How does a nanobody grip a surface where oily side chains lie right beside charged and polar ones? That is the problem posed by this site on the cell division protein SepF, from the TACK group of archaea. A binder has to cover the greasy parts of a helix and its neighbouring strands while leaving polar groups with partners or access to water. The structures and binding effects described here are a prediction model's educated guesses, not measurements.

The target sequence: MRSESQKALYYVTSYSIKTEEDVRKVKEDVRNNFIVILRITPLLERGREITIKVINQIYEYVVSMGGDMARLGEDRIVLTPPGVRIWRDMGT

The starting nanobody: QVQLVESGGGLVQTGGSLRLSCAASGRTSSIYTFGWFRQAPGKEREFVSSISLHIGLIFYANSVKGRFTISRDNAKNTVYLQMNSLKAEDTAVYYCAAETRSFIASDDDEDYDYWGQGTQVTVSS

The predicted pose of the binder on its target:
Amino acid sequence: MRSESQKALYYVTSYSIKTEEDVRKVKEDVRNNFIVILRITPLLERGREITIKVINQIYEYVVSMGGDMARLGEDRIVLTPPGVRIWRDMGT
Amino acid sequence: QVQLVESGGGLVQTGGSLRLSCAASGRTSSIYTFGWFRQAPGKEREFVSSISLHIGLIFYANSVKGRFTISRDNAKNTVYLQMNSLKAEDTAVYYCAAETRSFIASDDDEDYDYWGQGTQVTVSS
């Protein structure tokens, strides 16, 4: 008898963000336990002001849920749902 | 209370480089973002660069992108601005600023709570 397939606790996804309207999908994915690697280059190409606005909106949501957020390389950010923390090396 | 002290300003020829430092002391755990701003005589203070301490995001004004690099040393509570390929238009007093009201990214000087005394950068031809 086949047992139920094991459901992952978290999924990892990656995509780009270009517009303020994309924030809805980002919030939905974090809410659904996705770790999101978000490429922000298309947003940066639209200008600094819109990038700051969108990033602050995403950050406020992620923190309100108890998730975490950090830069990954030059043009990406990683977002985590509750229960996943981003390890930050303090350096020496 | 947060105190910020800039250093590293000076006189340099066009095309040259300078590295500014900003040392933070006091209640530094309350800082969300460091910013660099500059003000030339008779002009309004303008955004140069910012770095968020928690998420690590970095922003630059278009006029300095590709020439200036912001960085930090968390162990020393110090932020740096490496300025390369300097132009006469970069002549200004450079200010370090700290934001403690939970804005993780801002290019608006009104969002910054604490300011250093400034350091003069003069670029001559």

Residues are numbered sequentially along each chain, with no antibody numbering scheme. Each trial edits the best nanobody so far, called the reference, and is compared with it.

## Position 106

What does p.Ser106Asp do to a CDR3 serine that only grazes target Ile52? It is predicted to weaken binding sharply, and is dropped. The nanobody can no longer be placed reliably, perhaps because a charge is costly beside that oily side chain.

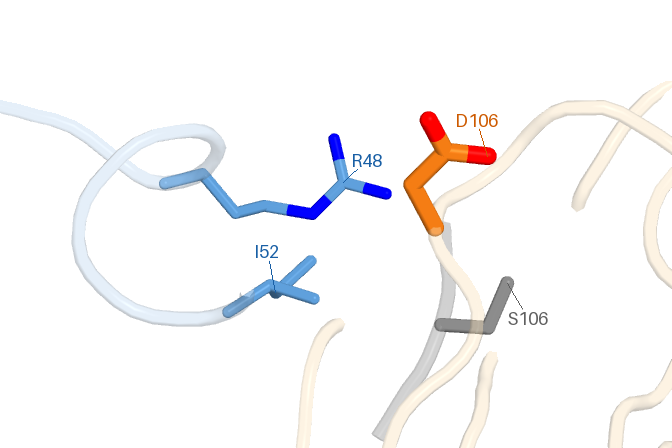
The p.Ser106Asp edit, with the old side chain gray, the new one orange, and target Arg48 and Ile52 blue. These views use one predicted model apiece and draw its polar contacts as dashes; only those that persist from model to model count as bonds in the text.

## Position 105

Binder Ala105 rests against target Ile52, and its backbone hydrogen-bonds to target Asn56. What follows from p.Ala105Gly? The edit is expected to hurt badly, so alanine stays. No dependable binding mode emerges, and the lost methyl group and looser backbone may both contribute.

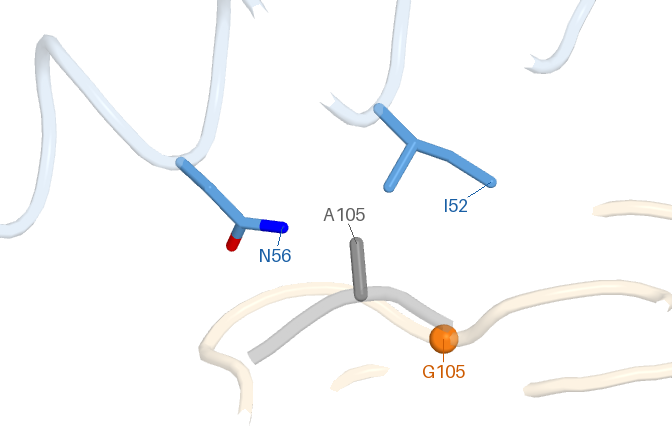
The p.Ala105Gly edit beside target Ile52 and Asn56.

## Position 54

How does p.His54Arg fare in CDR2, where the histidine has a backbone hydrogen bond with target Arg88? The modelled interface improves, making this the new reference. Arginine keeps the same bond, so the contacts do not explain the gain.

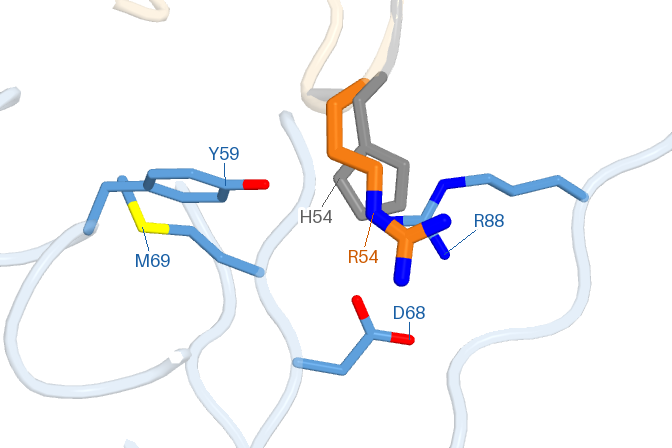
The p.His54Arg edit with target Tyr59, Asp68, Met69 and Arg88.

## Position 57

Binder Leu57 nestles against target Ile55 and Ile77. What happens with p.Leu57Thr? The variant is expected to be a far weaker binder and is set aside. Its placement becomes uncertain, probably because threonine is too short and polar for this hydrophobic patch.

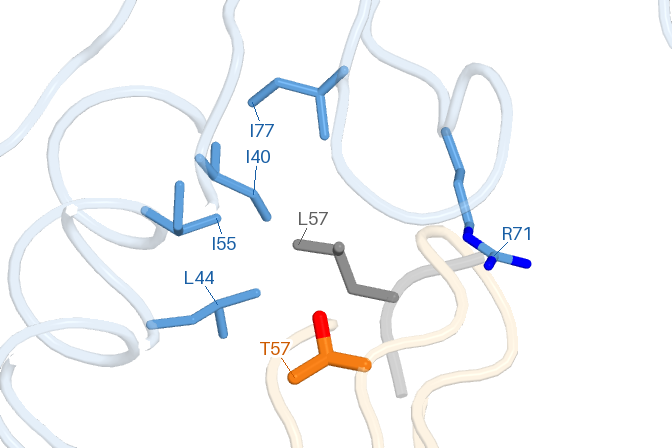
The p.Leu57Thr edit among target Ile40, Leu44, Ile55, Arg71 and Ile77.

## Positions 106 and 107

Binder Ser106 skims target Ile52, while binder Asp107 touches that residue and forms a salt bridge with target Arg48. What if p.Ser106Asp and p.Asp107His come together? The modelled interface deteriorates severely, and neither is kept. No convincing arrangement remains. Losing the salt bridge may matter, but p.Ser106Asp alone already does comparable damage.

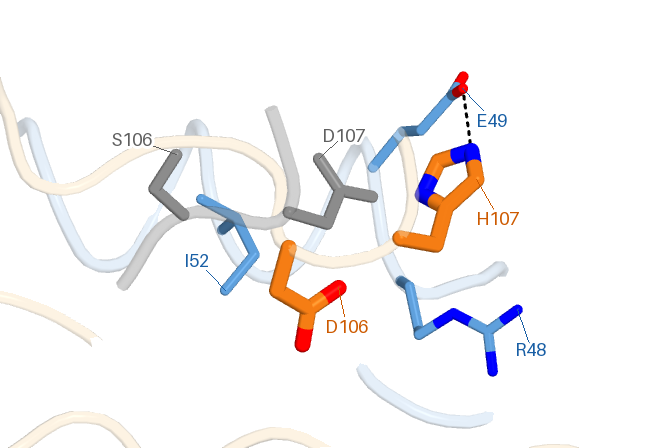
The p.Ser106Asp and p.Asp107His edits near target Arg48, Glu49 and Ile52.

## Position 59

What does p.Phe59Asp do where the binder's ring lies against target Arg48, Thr51 and Ile52? It is predicted to weaken binding greatly, so the reference stands. The complex has no trustworthy geometry. Aspartate could in principle pair with arginine, but that apparently cannot replace a broad nonpolar surface.

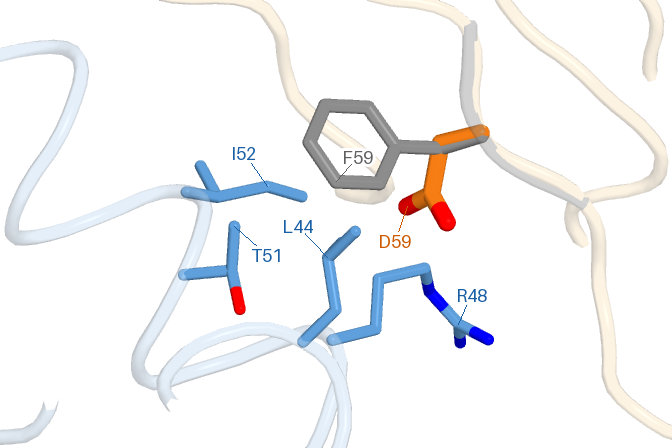
The p.Phe59Asp variant laid onto the earlier design's pose, with target Leu44, Arg48, Thr51 and Ile52.

## Position 55

The binder's Ile55 contacts target Tyr59, Met69 and Ala70, and hydrogen-bonds backbone to backbone with target Arg71. How does p.Ile55Val compare? It is expected to help and is carried forward. All those contacts persist, so the cause is unclear, though the smaller branched side chain may fit more easily against the strand.

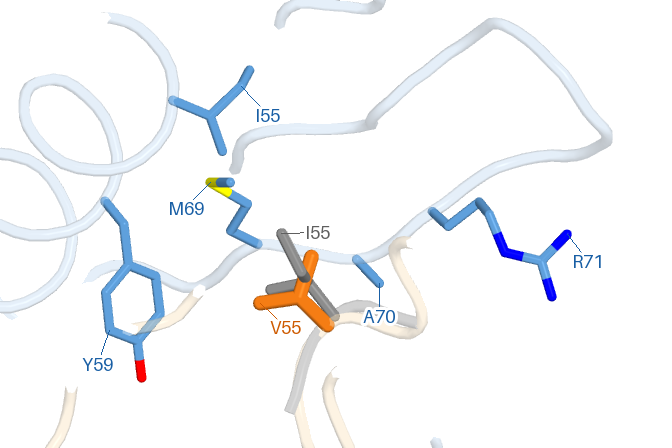
The p.Ile55Val edit with target Ile55, Tyr59, Met69, Ala70 and Arg71.

## Position 104

What about p.Ile104Val in CDR3, where the isoleucine meets target Ile55, Asn56 and Tyr59 and has a backbone hydrogen bond to that asparagine? The edit is predicted to strengthen binding and joins the reference. Valine has the same partners, so a more comfortable fit against the helix is only a guess.

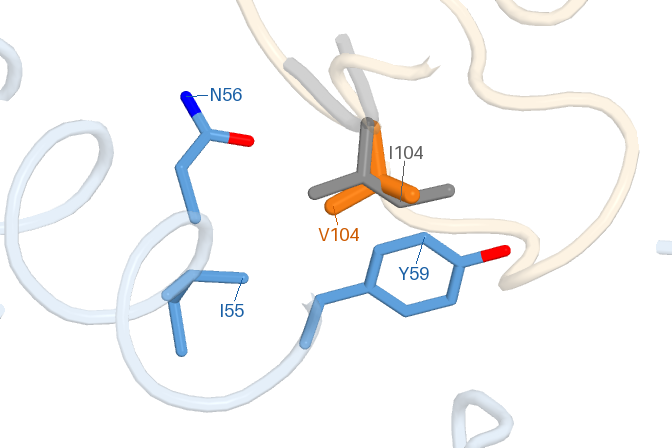
The p.Ile104Val edit against target Ile55, Asn56 and Tyr59.

## Positions 53 and 105

Binder Leu53 has no lasting target contact, while binder Ala105 touches target Ile52 and bonds through its backbone to target Asn56. What comes of p.Leu53His with p.Ala105Tyr? The pair is expected to hurt greatly and is discarded. His53 still has no regular partner, and Tyr105 keeps alanine's contacts. The large ring may crowd the helix, but the edits' effects cannot be separated.

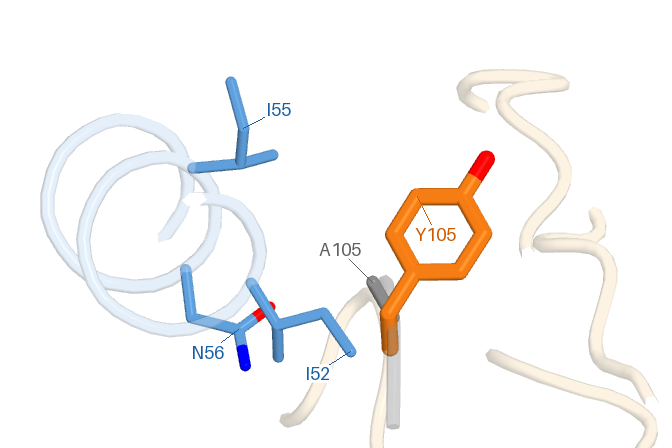
The p.Ala105Tyr edit with target Ile52, Ile55 and Asn56.

## Positions 58 and 103

Binder Ile58 makes no consistent contact, and binder Phe103 leans on target Asn56. How do p.Ile58Thr and p.Phe103Leu fare together? The variant is expected to be a stronger binder, and both edits enter the reference. Thr58 gains no partner and Leu103 still meets Asn56, which leaves the gain unexplained and neither edit with sole credit.

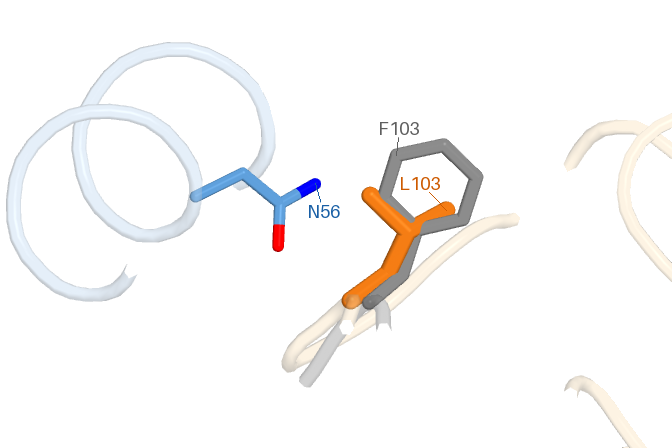
The p.Phe103Leu edit beside target Asn56.

## Position 99

Does p.Glu99Ile matter, at a CDR3 residue with no stable target contact? Predicted binding is about the same, so the edit is not adopted. Isoleucine finds no partner either, suggesting that the interface depends little on this charge.

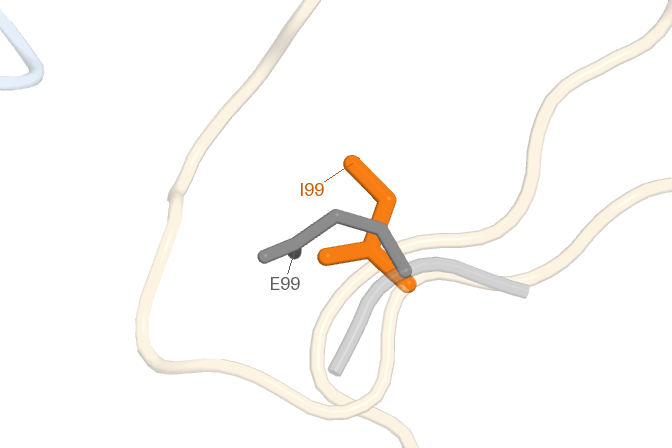
The p.Glu99Ile edit, with no target residue close enough to draw.

## Position 104 again

Binder Val104 sits against target Ile55 and Tyr59, its backbone bonded to target Asn56. What does p.Val104Tyr bring? The modelled interface deteriorates steeply, and valine stays. Tyrosine keeps those interactions and also presses on Asn56, but binder Leu103 loses its contact with that residue. The bulky ring probably disturbs how the loop sits.

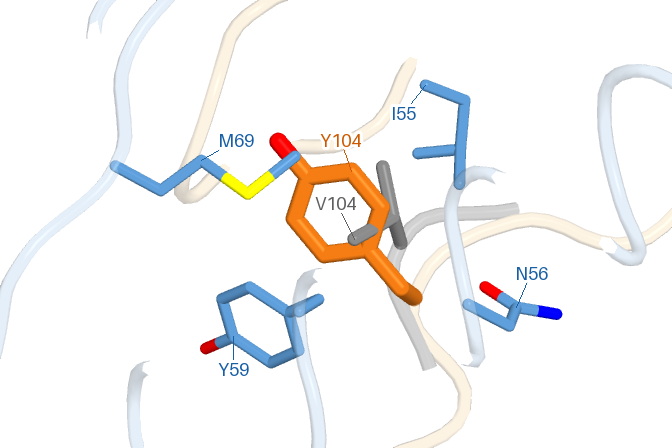
The p.Val104Tyr edit among target Ile55, Asn56, Tyr59 and Met69.

## Position 33

What is the effect of p.Thr33Ala, at a CDR1 threonine that does not regularly touch the target? It is expected to hurt and is left out. Alanine makes no contact either, but binder Arg54 now lies near target Arg88. Repulsion between these positive charges may be an indirect cost.

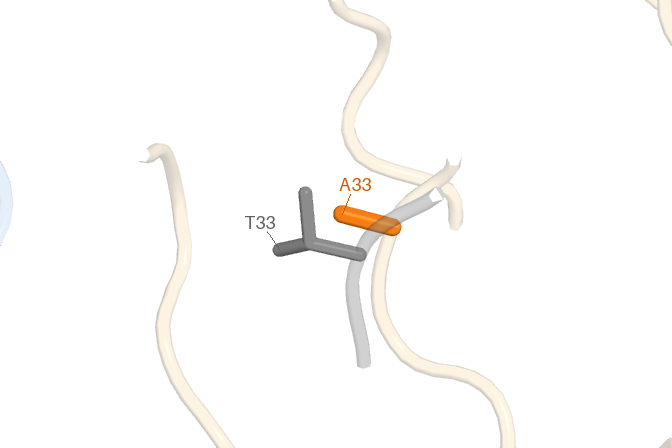
The p.Thr33Ala edit, with no target residue within drawing range.

## Position 105 again

How does p.Ala105Ser play out, given alanine's contact with target Ile52 and backbone bond to target Asn56? The variant is expected to be a much weaker binder, so alanine remains. Both interactions survive and offer no explanation. A hydroxyl may be poorly suited to a snug, oily spot.

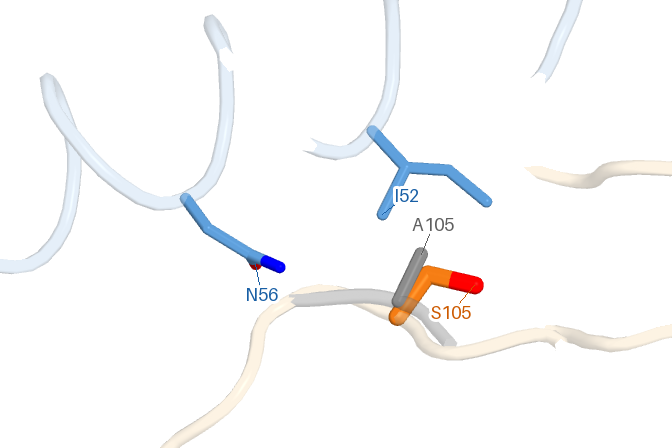
The p.Ala105Ser edit next to target Ile52 and Asn56.

## Position 100

Binder Thr100 has no persistent partner on the target. Does p.Thr100Val make a difference? The modelled interface is essentially unchanged, and the reference holds. Valine is similar in shape and likewise unengaged, so the hydroxyl seems to matter little.

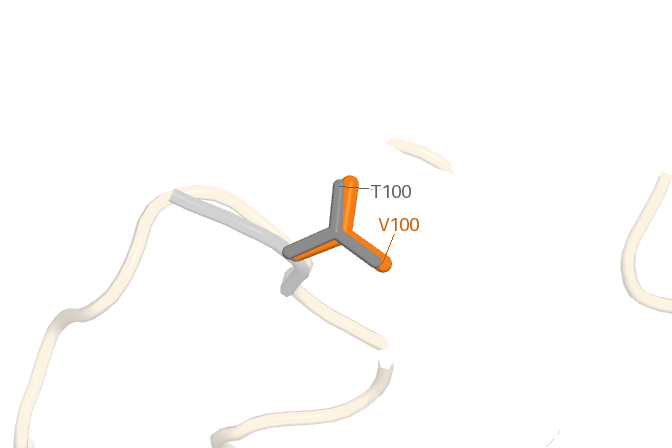
The p.Thr100Val edit, with no target residue near enough to show.

## Position 103 again

What happens when p.Leu103His replaces the leucine lying against target Asn56? The edit is predicted to weaken binding and is not kept. Histidine only brushes the asparagine. Its polar ring may settle there less readily than the nonpolar leucine or phenylalanine.

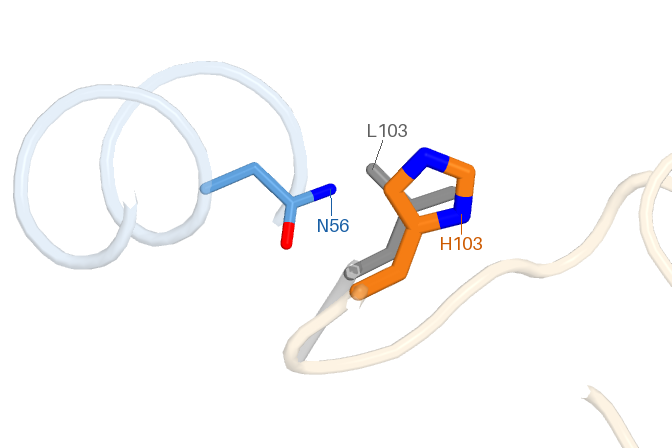
The p.Leu103His edit alongside target Asn56.

## Position 109

What does p.Asp109Glu change, at a CDR3 aspartate without a sustained target contact? It is expected to be roughly neutral, so aspartate stays. Glutamate keeps the charge and gains no contact, which probably explains the indifference.

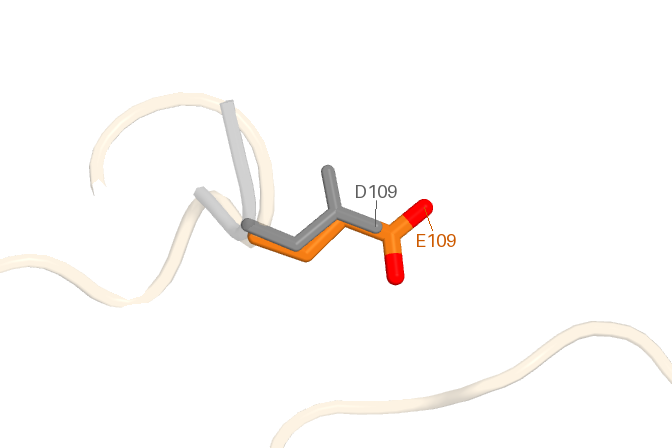
The p.Asp109Glu edit, with no target residue close enough to appear.

## The resulting design

The best design carries p.His54Arg, p.Ile55Val, p.Ile58Thr, p.Phe103Leu and p.Ile104Val. It is expected to be a far stronger binder than the starting nanobody, and its interface is modelled with confidence.

Its sequence: QVQLVESGGGLVQTGGSLRLSCAASGRTSSIYTFGWFRQAPGKEREFVSSISLRVGLTFYANSVKGRFTISRDNAKNTVYLQMNSLKAEDTAVYYCAAETRSLVASDDDEDYDYWGQGTQVTVSS

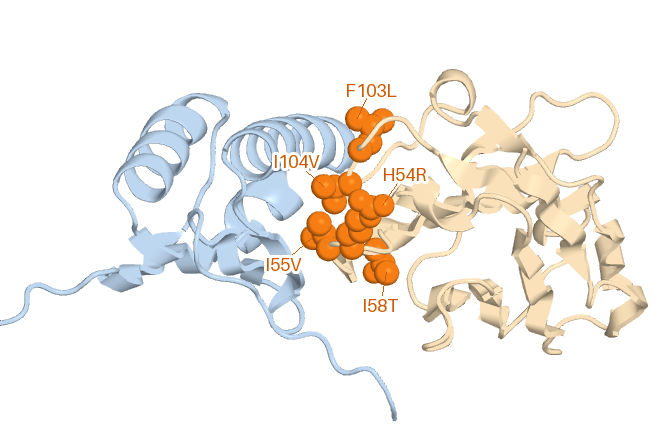
The final complex, with the target pale blue, the binder pale orange and side chains that differ from the start as orange spheres.

## What SepF wants from a binder

The predictions favor closely fitted hydrophobic side chains, supported by backbone hydrogen bonds. In the binder's CDR2, that means compact Val55 along target Met69 to Arg71, Leu57 against target Ile40, Ile55 and Ile77, and aromatic Phe59 over target Arg48, Thr51 and Ile52. Arginine is preferred to histidine at binder position 54, for unclear reasons.

In CDR3, they favor nonpolar Leu103, small branched Val104 and Ala105 along the target helix, with the backbones of Val104 and Ala105 bonding to target Asn56. Binder Asp107 supplies a salt bridge to target Arg48, though no trial isolates its value.

They argue against short polar residues at binder positions 57 and 59, histidine at 103, a bulky ring at 104, glycine or serine at 105, and aspartate at 106. Away from the interface, the edits at binder positions 99, 100 and 109 make little predicted difference, but threonine is favored over alanine at 33, so a residue need not touch the target to matter.